Client: The target is Mycoplasma large ribosomal subunit protein bL21, or possibly one domain of it: MIAYFCLAGKQYMAKVGDVLENCPHIKGEVGEKVISNEVMGIDTSLACDMNTPYLVGATVELRIVKQGKAKKLRVVKFISQKRHKRWKGHRTMYTNLEVLGIHWSK

My starting nanobody is: QVQLQESGGGLVQAGGSLRLSCAASGTIDNINIMGWYRQAPGKERELVASILSDGRTGYADSVKGRFTISRDNAKNTVYLQMNSLKPEDTAVYYCAVNRLAPGSRHELEDYWGQGTQVTVSS

Computed backbone of the complex, before any changes:
């Protein structure tokens, strides 16, 4: 069973037990559940009630399995006719999510 | 990058039929879902029909029994056969596809056609 769903501004296809790596950061503790109600399709059934972009009553349940930071990025800027070097350490936060369940109550 | 070309729209009398076609080209590997959407004036875009790469289909309730979606995987083309057309079917019809993002096993990208007008006169 494969779900097609949106989470945090991105679209995914996944089955129960899959781990989605490097997702956009989602606030929460490792072990915390995350629910998507923006389910576009389920592989064993296409929505027959597709008057919206999402299946009514369908959800994907996930769990945070890691909170991490990407590699440090270094940014050098030149401003006007005078050059300024400014080092700025920035690490994009990301979340790894495990698919726990695919549910459709219709 | 995927490019979609719709064809087959036009003007038809109520009770008539039209067949829409949409050919996908470009980087067309890993297309999993192809579908048709429509947008009537002053309304939000709605899903009409969808088809998976294995041939499974889904339809909006408003078109069940009248519309048939099919696909030719060898040509990467999706079709929408529209029978018993009604004035409320008047809309711009858009082809859309989902594919896996390059190098990803889970992330999807959407691509959309420019749309083709279908007008059903009473």
């Amino acid at each position: 069973m494969i779900a097609y769903f949106c989470l945090a501004g991105k679209q995914y296809m996944a089955k129960v037990g899959d781990v989605l790596e490097n997702c956009p950061h989602i606030k929460g503790e490792v072990g915390e559940k995350v629910i998507s109600n923006e389910v576009m399709g389920i592989d064993t059934s296409l929505a027959c009630d597709m008057n919206t972009p999402y299946l009514v009553g369908a959800t994907v349940e996930l769990r945070i399995v890691k909170q991490g930071k990407a590699k440090k990025l270094r940014v050098v800027k030149f401003i006007s006719q005078k050059r300024h070097k400014r080092w700025k350490g920035h690490r994009t936060m990301y979340t790894n999510l495990e698919v726990l369940g695919i549910h459709w109550s219709k | 990058q995927v490019q979609l070309q719709e064809s087959g729209g036009g003007l038809v009398q109520a009770g008539g039929s039209l067949r829409l076609s949409c050919a996908a080209s470009g980087t067309i590997d890993n297309i999993n879902i192809m579908g048709w959407y429509r947008q009537a004036p002053g309304k939000e875009r709605e899903l009409v029909a969808s088809i998976l790469s294995d041939g499974r289909t889904g339809y909006a309730d408003s078109v069940k029994g009248r519309f048939t979606i099919s696909r030719d995987n060898a040509k990467n083309t999706v079709y929408l056969q529209m029978n018993s057309l009604k004035p409320e079917d008047t809309a711009v019809y858009y082809c859309a596809v989902n594919r896996l993002a390059p190098g990803s096993r889970h992330e999807l990208e959407d691509y959309w056609g420019q749309g083709t007008q279908v007008t059903v006169s009473s």

Where do they meet?

Consultant: Numbering each chain sequentially, the binder's CDR3 lies along target strand residues K10 to M13 and reaches D18 and L20. CDR2 faces the target loop carrying D43 and L46. All structures and binding changes here are computed, with no measurement to confirm them.

Client: Can you tell me whether S50L with H106L damages the interface?

Consultant: Yes, predicted binding suffers. In CDR3, H106 hydrogen-bonds to the target's M13 backbone and rests against D18 and L20, while CDR2's S50 only grazes target L46 and M50. Both leucines remove polar groups, but the variant has no reliable pose to show which matters.

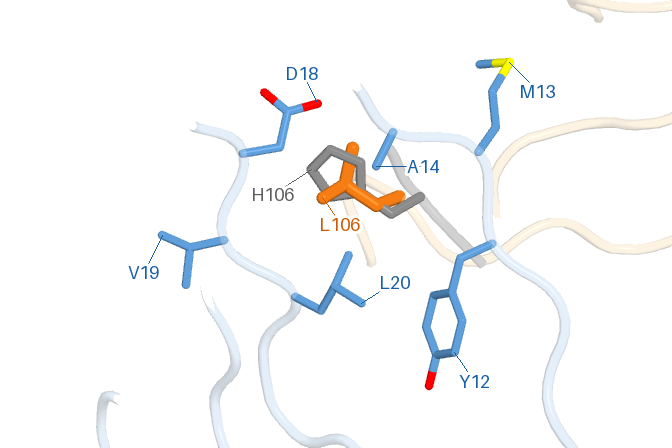
H106L near target M13, D18 and L20, with the old side chain gray, the new orange and the target blue. Throughout, dashed lines are the polar contacts of just the one model drawn; the text goes by what most predictions agree on, which may be fewer bonds.

Client: Does N32F with L108F leave binding unchanged?

Consultant: No, predicted binding goes down. N32 in CDR1 skims target Y4 and M13, and L108 in CDR3 nestles against target Q11, Y12 and M13. The rings may be too bulky, though the pose is too uncertain to say.

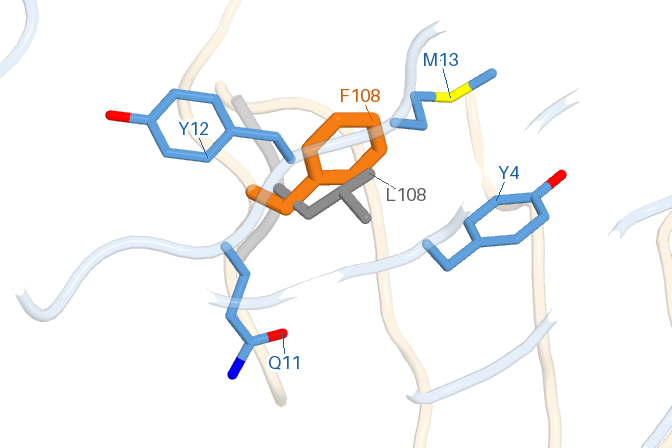
L108F, overlaid on the earlier pose, near target Y4, Q11, Y12 and M13.

Client: Explain whether T57A with L108I gains or loses affinity.

Consultant: It gains predicted affinity and becomes the running best. I108 keeps leucine's contacts, including the backbone hydrogen bond to target Q11, and adds target Y4. CDR2 position 57 stays peripheral. The binder shifts, settling N32 against target M13 and bonding framework E44 to target N51, while D110 loses its bond to target Q11. Isoleucine suits strand geometry, but neither substitution is tested alone.

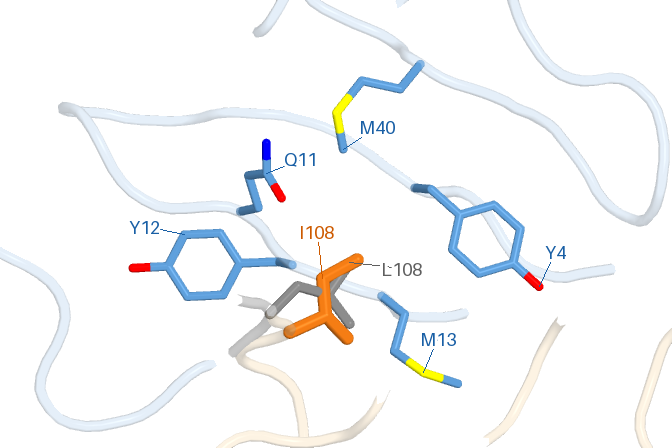
L108I among target Y4, Q11, Y12 and M13.

Client: I'm thinking about N32V with I108L. Worth it?

Consultant: Probably not; binding is predicted to fall. Valine still touches target M13 but cannot make the hydrogen bond N32 now has with target Y4. Leucine matches isoleucine's contacts, so the lost bond may matter more. Binder I33 also leaves target L46, and E44 releases target N51.

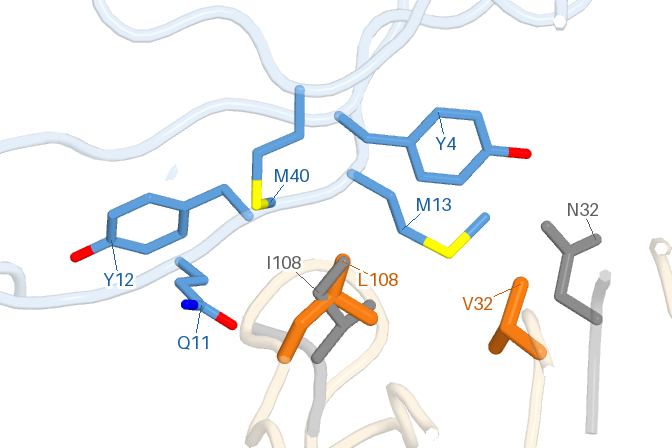
I108L and N32V with target Y4, Q11, Y12 and M13.

Client: Would I33Y, R105N and H106I harm the interface?

Consultant: Yes, predicted binding suffers badly, and no dependable pose emerges. CDR1's I33 lies against target L46, where tyrosine needs more room. CDR3's R105 hardly reaches target E21, whereas H106 is closely engaged. Crowding or losing the histidine could be responsible.

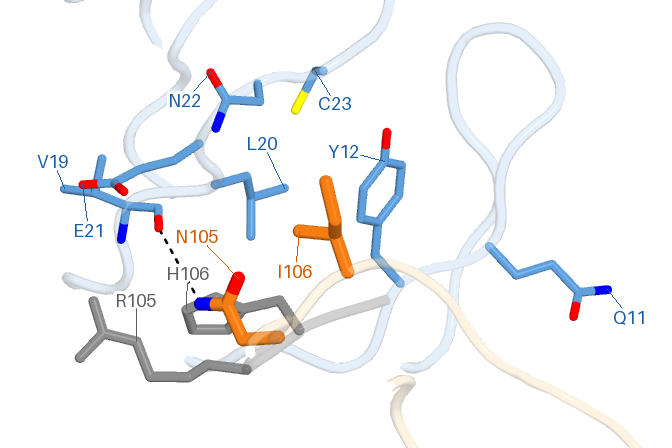
H106I and R105N near target Y12, L20 and E21.

Client: Is binding the same with N32V and H106M?

Consultant: No, it drops sharply in the prediction, with no trustworthy pose. N32's bond to target Y4 is forfeited again, and a flexible, nonpolar chain replaces the ring beside target D18 and L20. Methionine may fit poorly by that acidic residue.

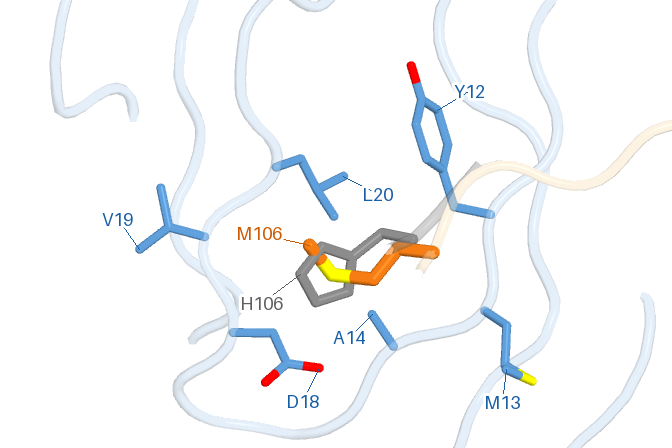
H106M near target M13, D18 and L20.

Client: Does R56H with G58H gain or lose affinity against the running best?

Consultant: It loses predicted affinity. Both CDR2 positions make only glancing contact beforehand. H56 settles against target T44 and H58 brushes L46, but the binder moves. Although D110 regains target Q11, S50 loses a hydrogen bond to the target's T44 backbone and E44 loses target N51, apparently a poor trade.

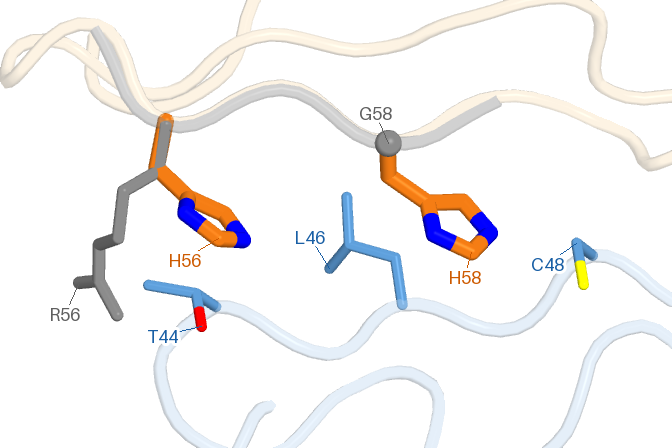
R56H and G58H near target T44, L46 and C48, with the old binder overlaid on the new pose.

Client: Is I33V with E109Y worth trying?

Consultant: Probably, yes. A gain is predicted, making this the running best. The smaller valine trades target L46 for Y4, while binder S50 closes on target L46 and N98 on target Y4. CDR3's Y109 only brushes target Q11, where glutamate had no steady contact. Snugger packing may explain it, though the credit cannot be divided.

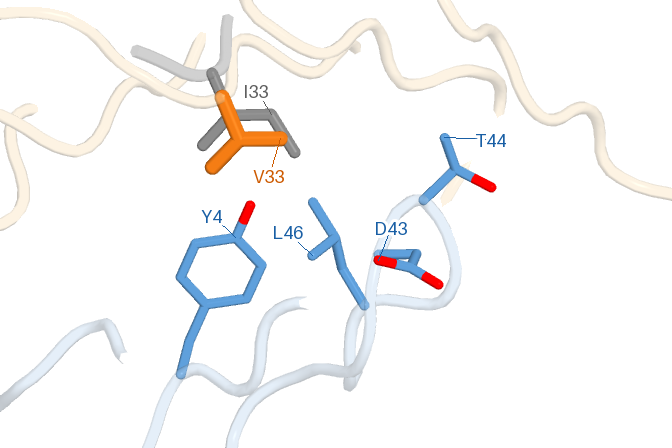
I33V near target Y4, T44 and L46.

Client: Can you say whether R56D, A57V and R105Y damage the interface?

Consultant: Yes, predicted binding suffers heavily, and the pose is unresolved. In the running best, R56 forms a salt bridge with target D43, so aspartate would turn attraction into repulsion. That is the likeliest cause, since A57 and R105 scarcely touch the target.

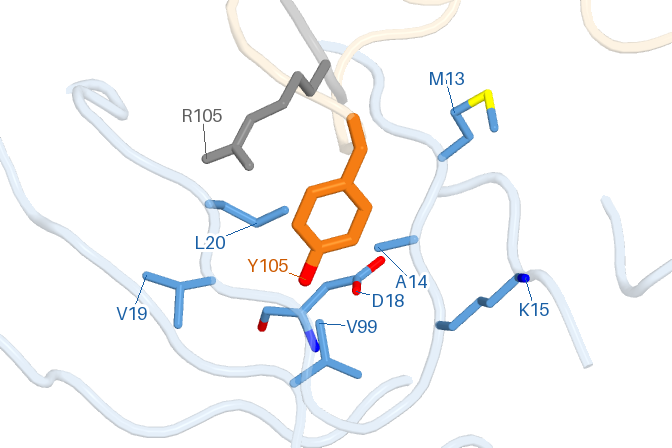
R105Y, overlaid on the earlier pose, near target M13, A14 and D18.

Client: Do S50N and H106S leave binding unchanged?

Consultant: No, predicted binding declines. N50 preserves serine's contacts with target T44 and L46. S106 keeps the backbone-to-backbone bond with target M13 but loses the second bond there and the packing against D18 and L20, presumably because it is too short. Binder N98 and I108 also leave target Y4.

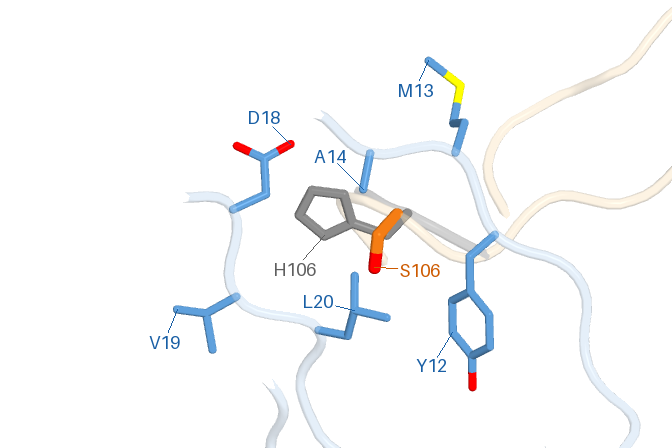
H106S near target M13, D18 and L20.

Client: Explain whether G35Y gains or loses affinity.

Consultant: It loses a great deal of predicted affinity. G35 in CDR1 has no steady target contact, and the variant cannot be placed with confidence. A large ring may not fit its surroundings in this design.

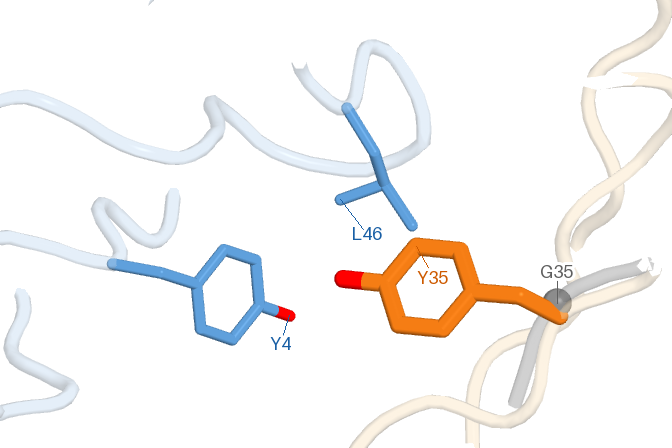
G35Y, overlaid on the earlier pose, near target Y4 and L46.

Client: What about G58N with R105V? Worth it?

Consultant: Probably not; a steep fall is predicted. N58 goes beyond glycine's light touch, bonding to the target's D43 backbone and pressing on T44. However, R56's salt bridge and L52's packing with target D43 disappear, as does N98's contact with target Y4. Position 105 remains marginal. The new bond seems to displace more useful contacts.

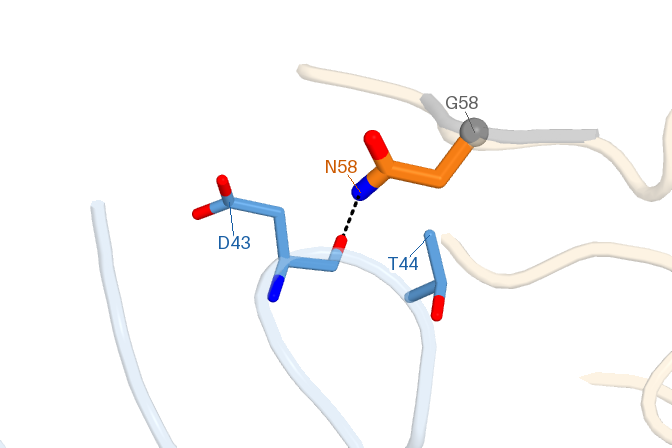
G58N beside target D43 and T44, with the old binder overlaid on the new pose.

Client: Would L52H, H106W and D110T hurt the interface?

Consultant: Yes, severely, by prediction. W106 still covers target D18 and L20 but keeps only one bond to M13. In CDR2, H52 gives up leucine's packing on target D43 and T44. T110 gains a bond to target Q11, yet the binder shifts and CDR1 loses target Y4 and M13. The damage seems spread across the interface.

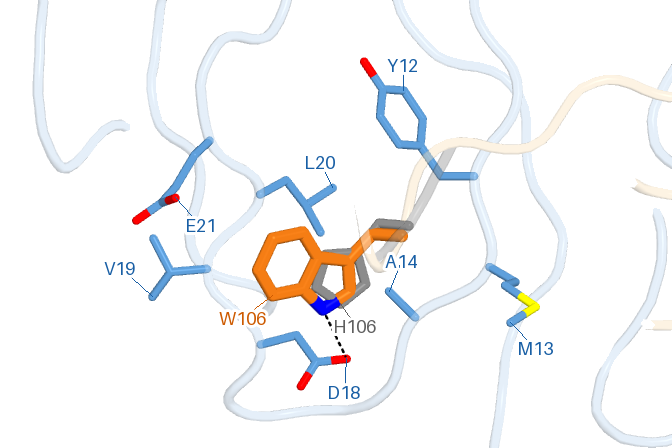
H106W near target M13, D18 and L20.

Client: Does binding stay level with L52N and H106Y?

Consultant: No, predicted binding goes down. Tyrosine likewise preserves the packing but loses one bond to target M13. N52 has no steady contact. The pose moves, adding framework contacts but breaking R56's salt bridge and N32's bond to target Y4. Leucine may help seat CDR2.

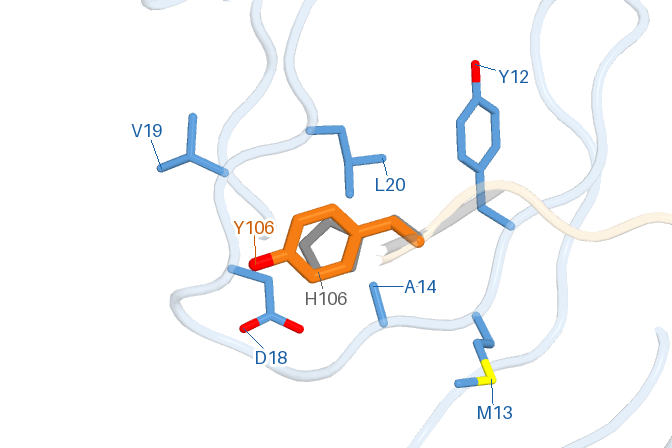
H106Y near target M13, D18 and L20.

Client: Do S50I and L52K raise or lower affinity?

Consultant: They lower predicted affinity greatly. I50 still lies against target T44 and L46 but lacks the hydroxyl to bond with T44's backbone. K52 exchanges packing for a bond to the target's D43 backbone, without forming a salt bridge. Binder N32 and V33 also lose target Y4, so the loop may be held less well at both ends of this patch.

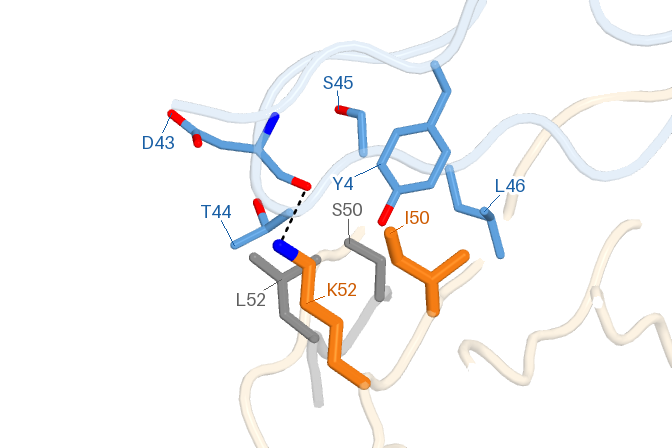
S50I and L52K near target D43, T44 and L46.

Client: I'm considering N98Y. Worth it?

Consultant: Probably, yes. Predicted binding improves, and this becomes the running best. In CDR3, N98 touches only target Y4, whereas tyrosine spans Y4 and M40. Binder I108 and D110 each gain a hydrogen bond to target Q11. The ring plausibly fills a hydrophobic patch and steadies CDR3.

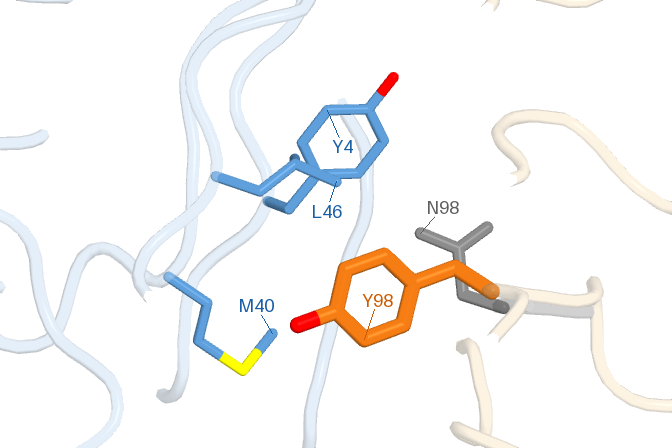
N98Y near target Y4, M40 and L46.

Client: Can you tell me whether N32R, G35Y and R105M damage the interface?

Consultant: No, they likely benefit binding, and all are kept. R32 retains asparagine's packing on target M13, Y35 reaches target L46, and M105 loses arginine's faint touch on target M13. G35Y alone was predicted to be very harmful, so its effect may depend on Y98 or the accompanying substitutions. The contacts do not reveal which.

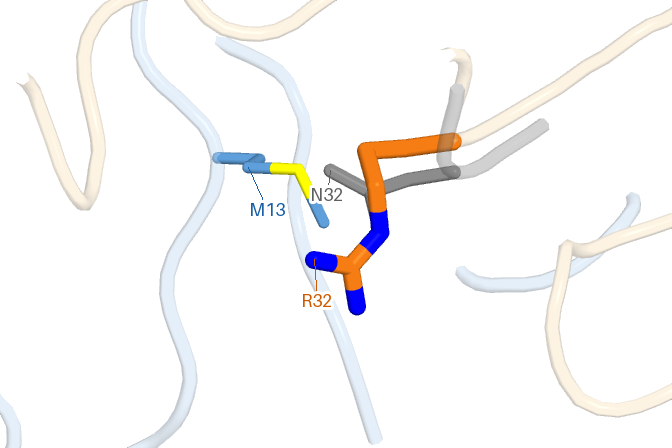
N32R beside target M13.

Client: Which design comes out best overall?

Consultant: That last variant, carrying N32R, I33V, G35Y, T57A, N98Y, R105M, L108I and E109Y. It has a confident modelled interface and far better predicted binding than the start: QVQLQESGGGLVQAGGSLRLSCAASGTIDNIRVMYWYRQAPGKERELVASILSDGRAGYADSVKGRFTISRDNAKNTVYLQMNSLKPEDTAVYYCAVYRLAPGSMHEIYDYWGQGTQVTVSS

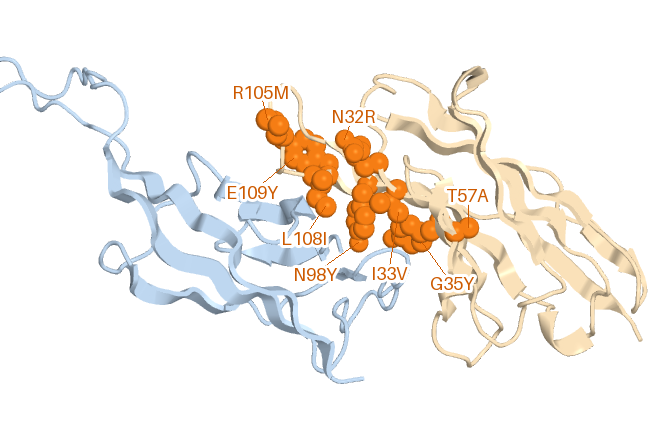
The final complex, with the target pale blue, the binder pale orange and changed side chains as orange spheres.

Client: So what does this target want from a binder?

Consultant: The predictions favor CDR3 pairing with the target's strand, with I108 bonded to target Q11 and H106 to target M13. Binder E107 pairs with target K10, and D110 with target Q11. Every variant replacing H106 fares worse, though each includes other substitutions.

They also favor hydrophobic cover for target Y4 and M40, from compact V33 and I108 and aromatic Y98, the one gain isolated to a single substitution. Binder R32 and L100 cover target M13.

At the target's D43 to L46 loop, they favor a small hydrogen-bonding residue at binder position 50, leucine at 52 and a positive charge at 56, with framework L47 alongside. Avoid acid at 56, larger residues at 58, and tyrosine at 35 without the accompanying changes.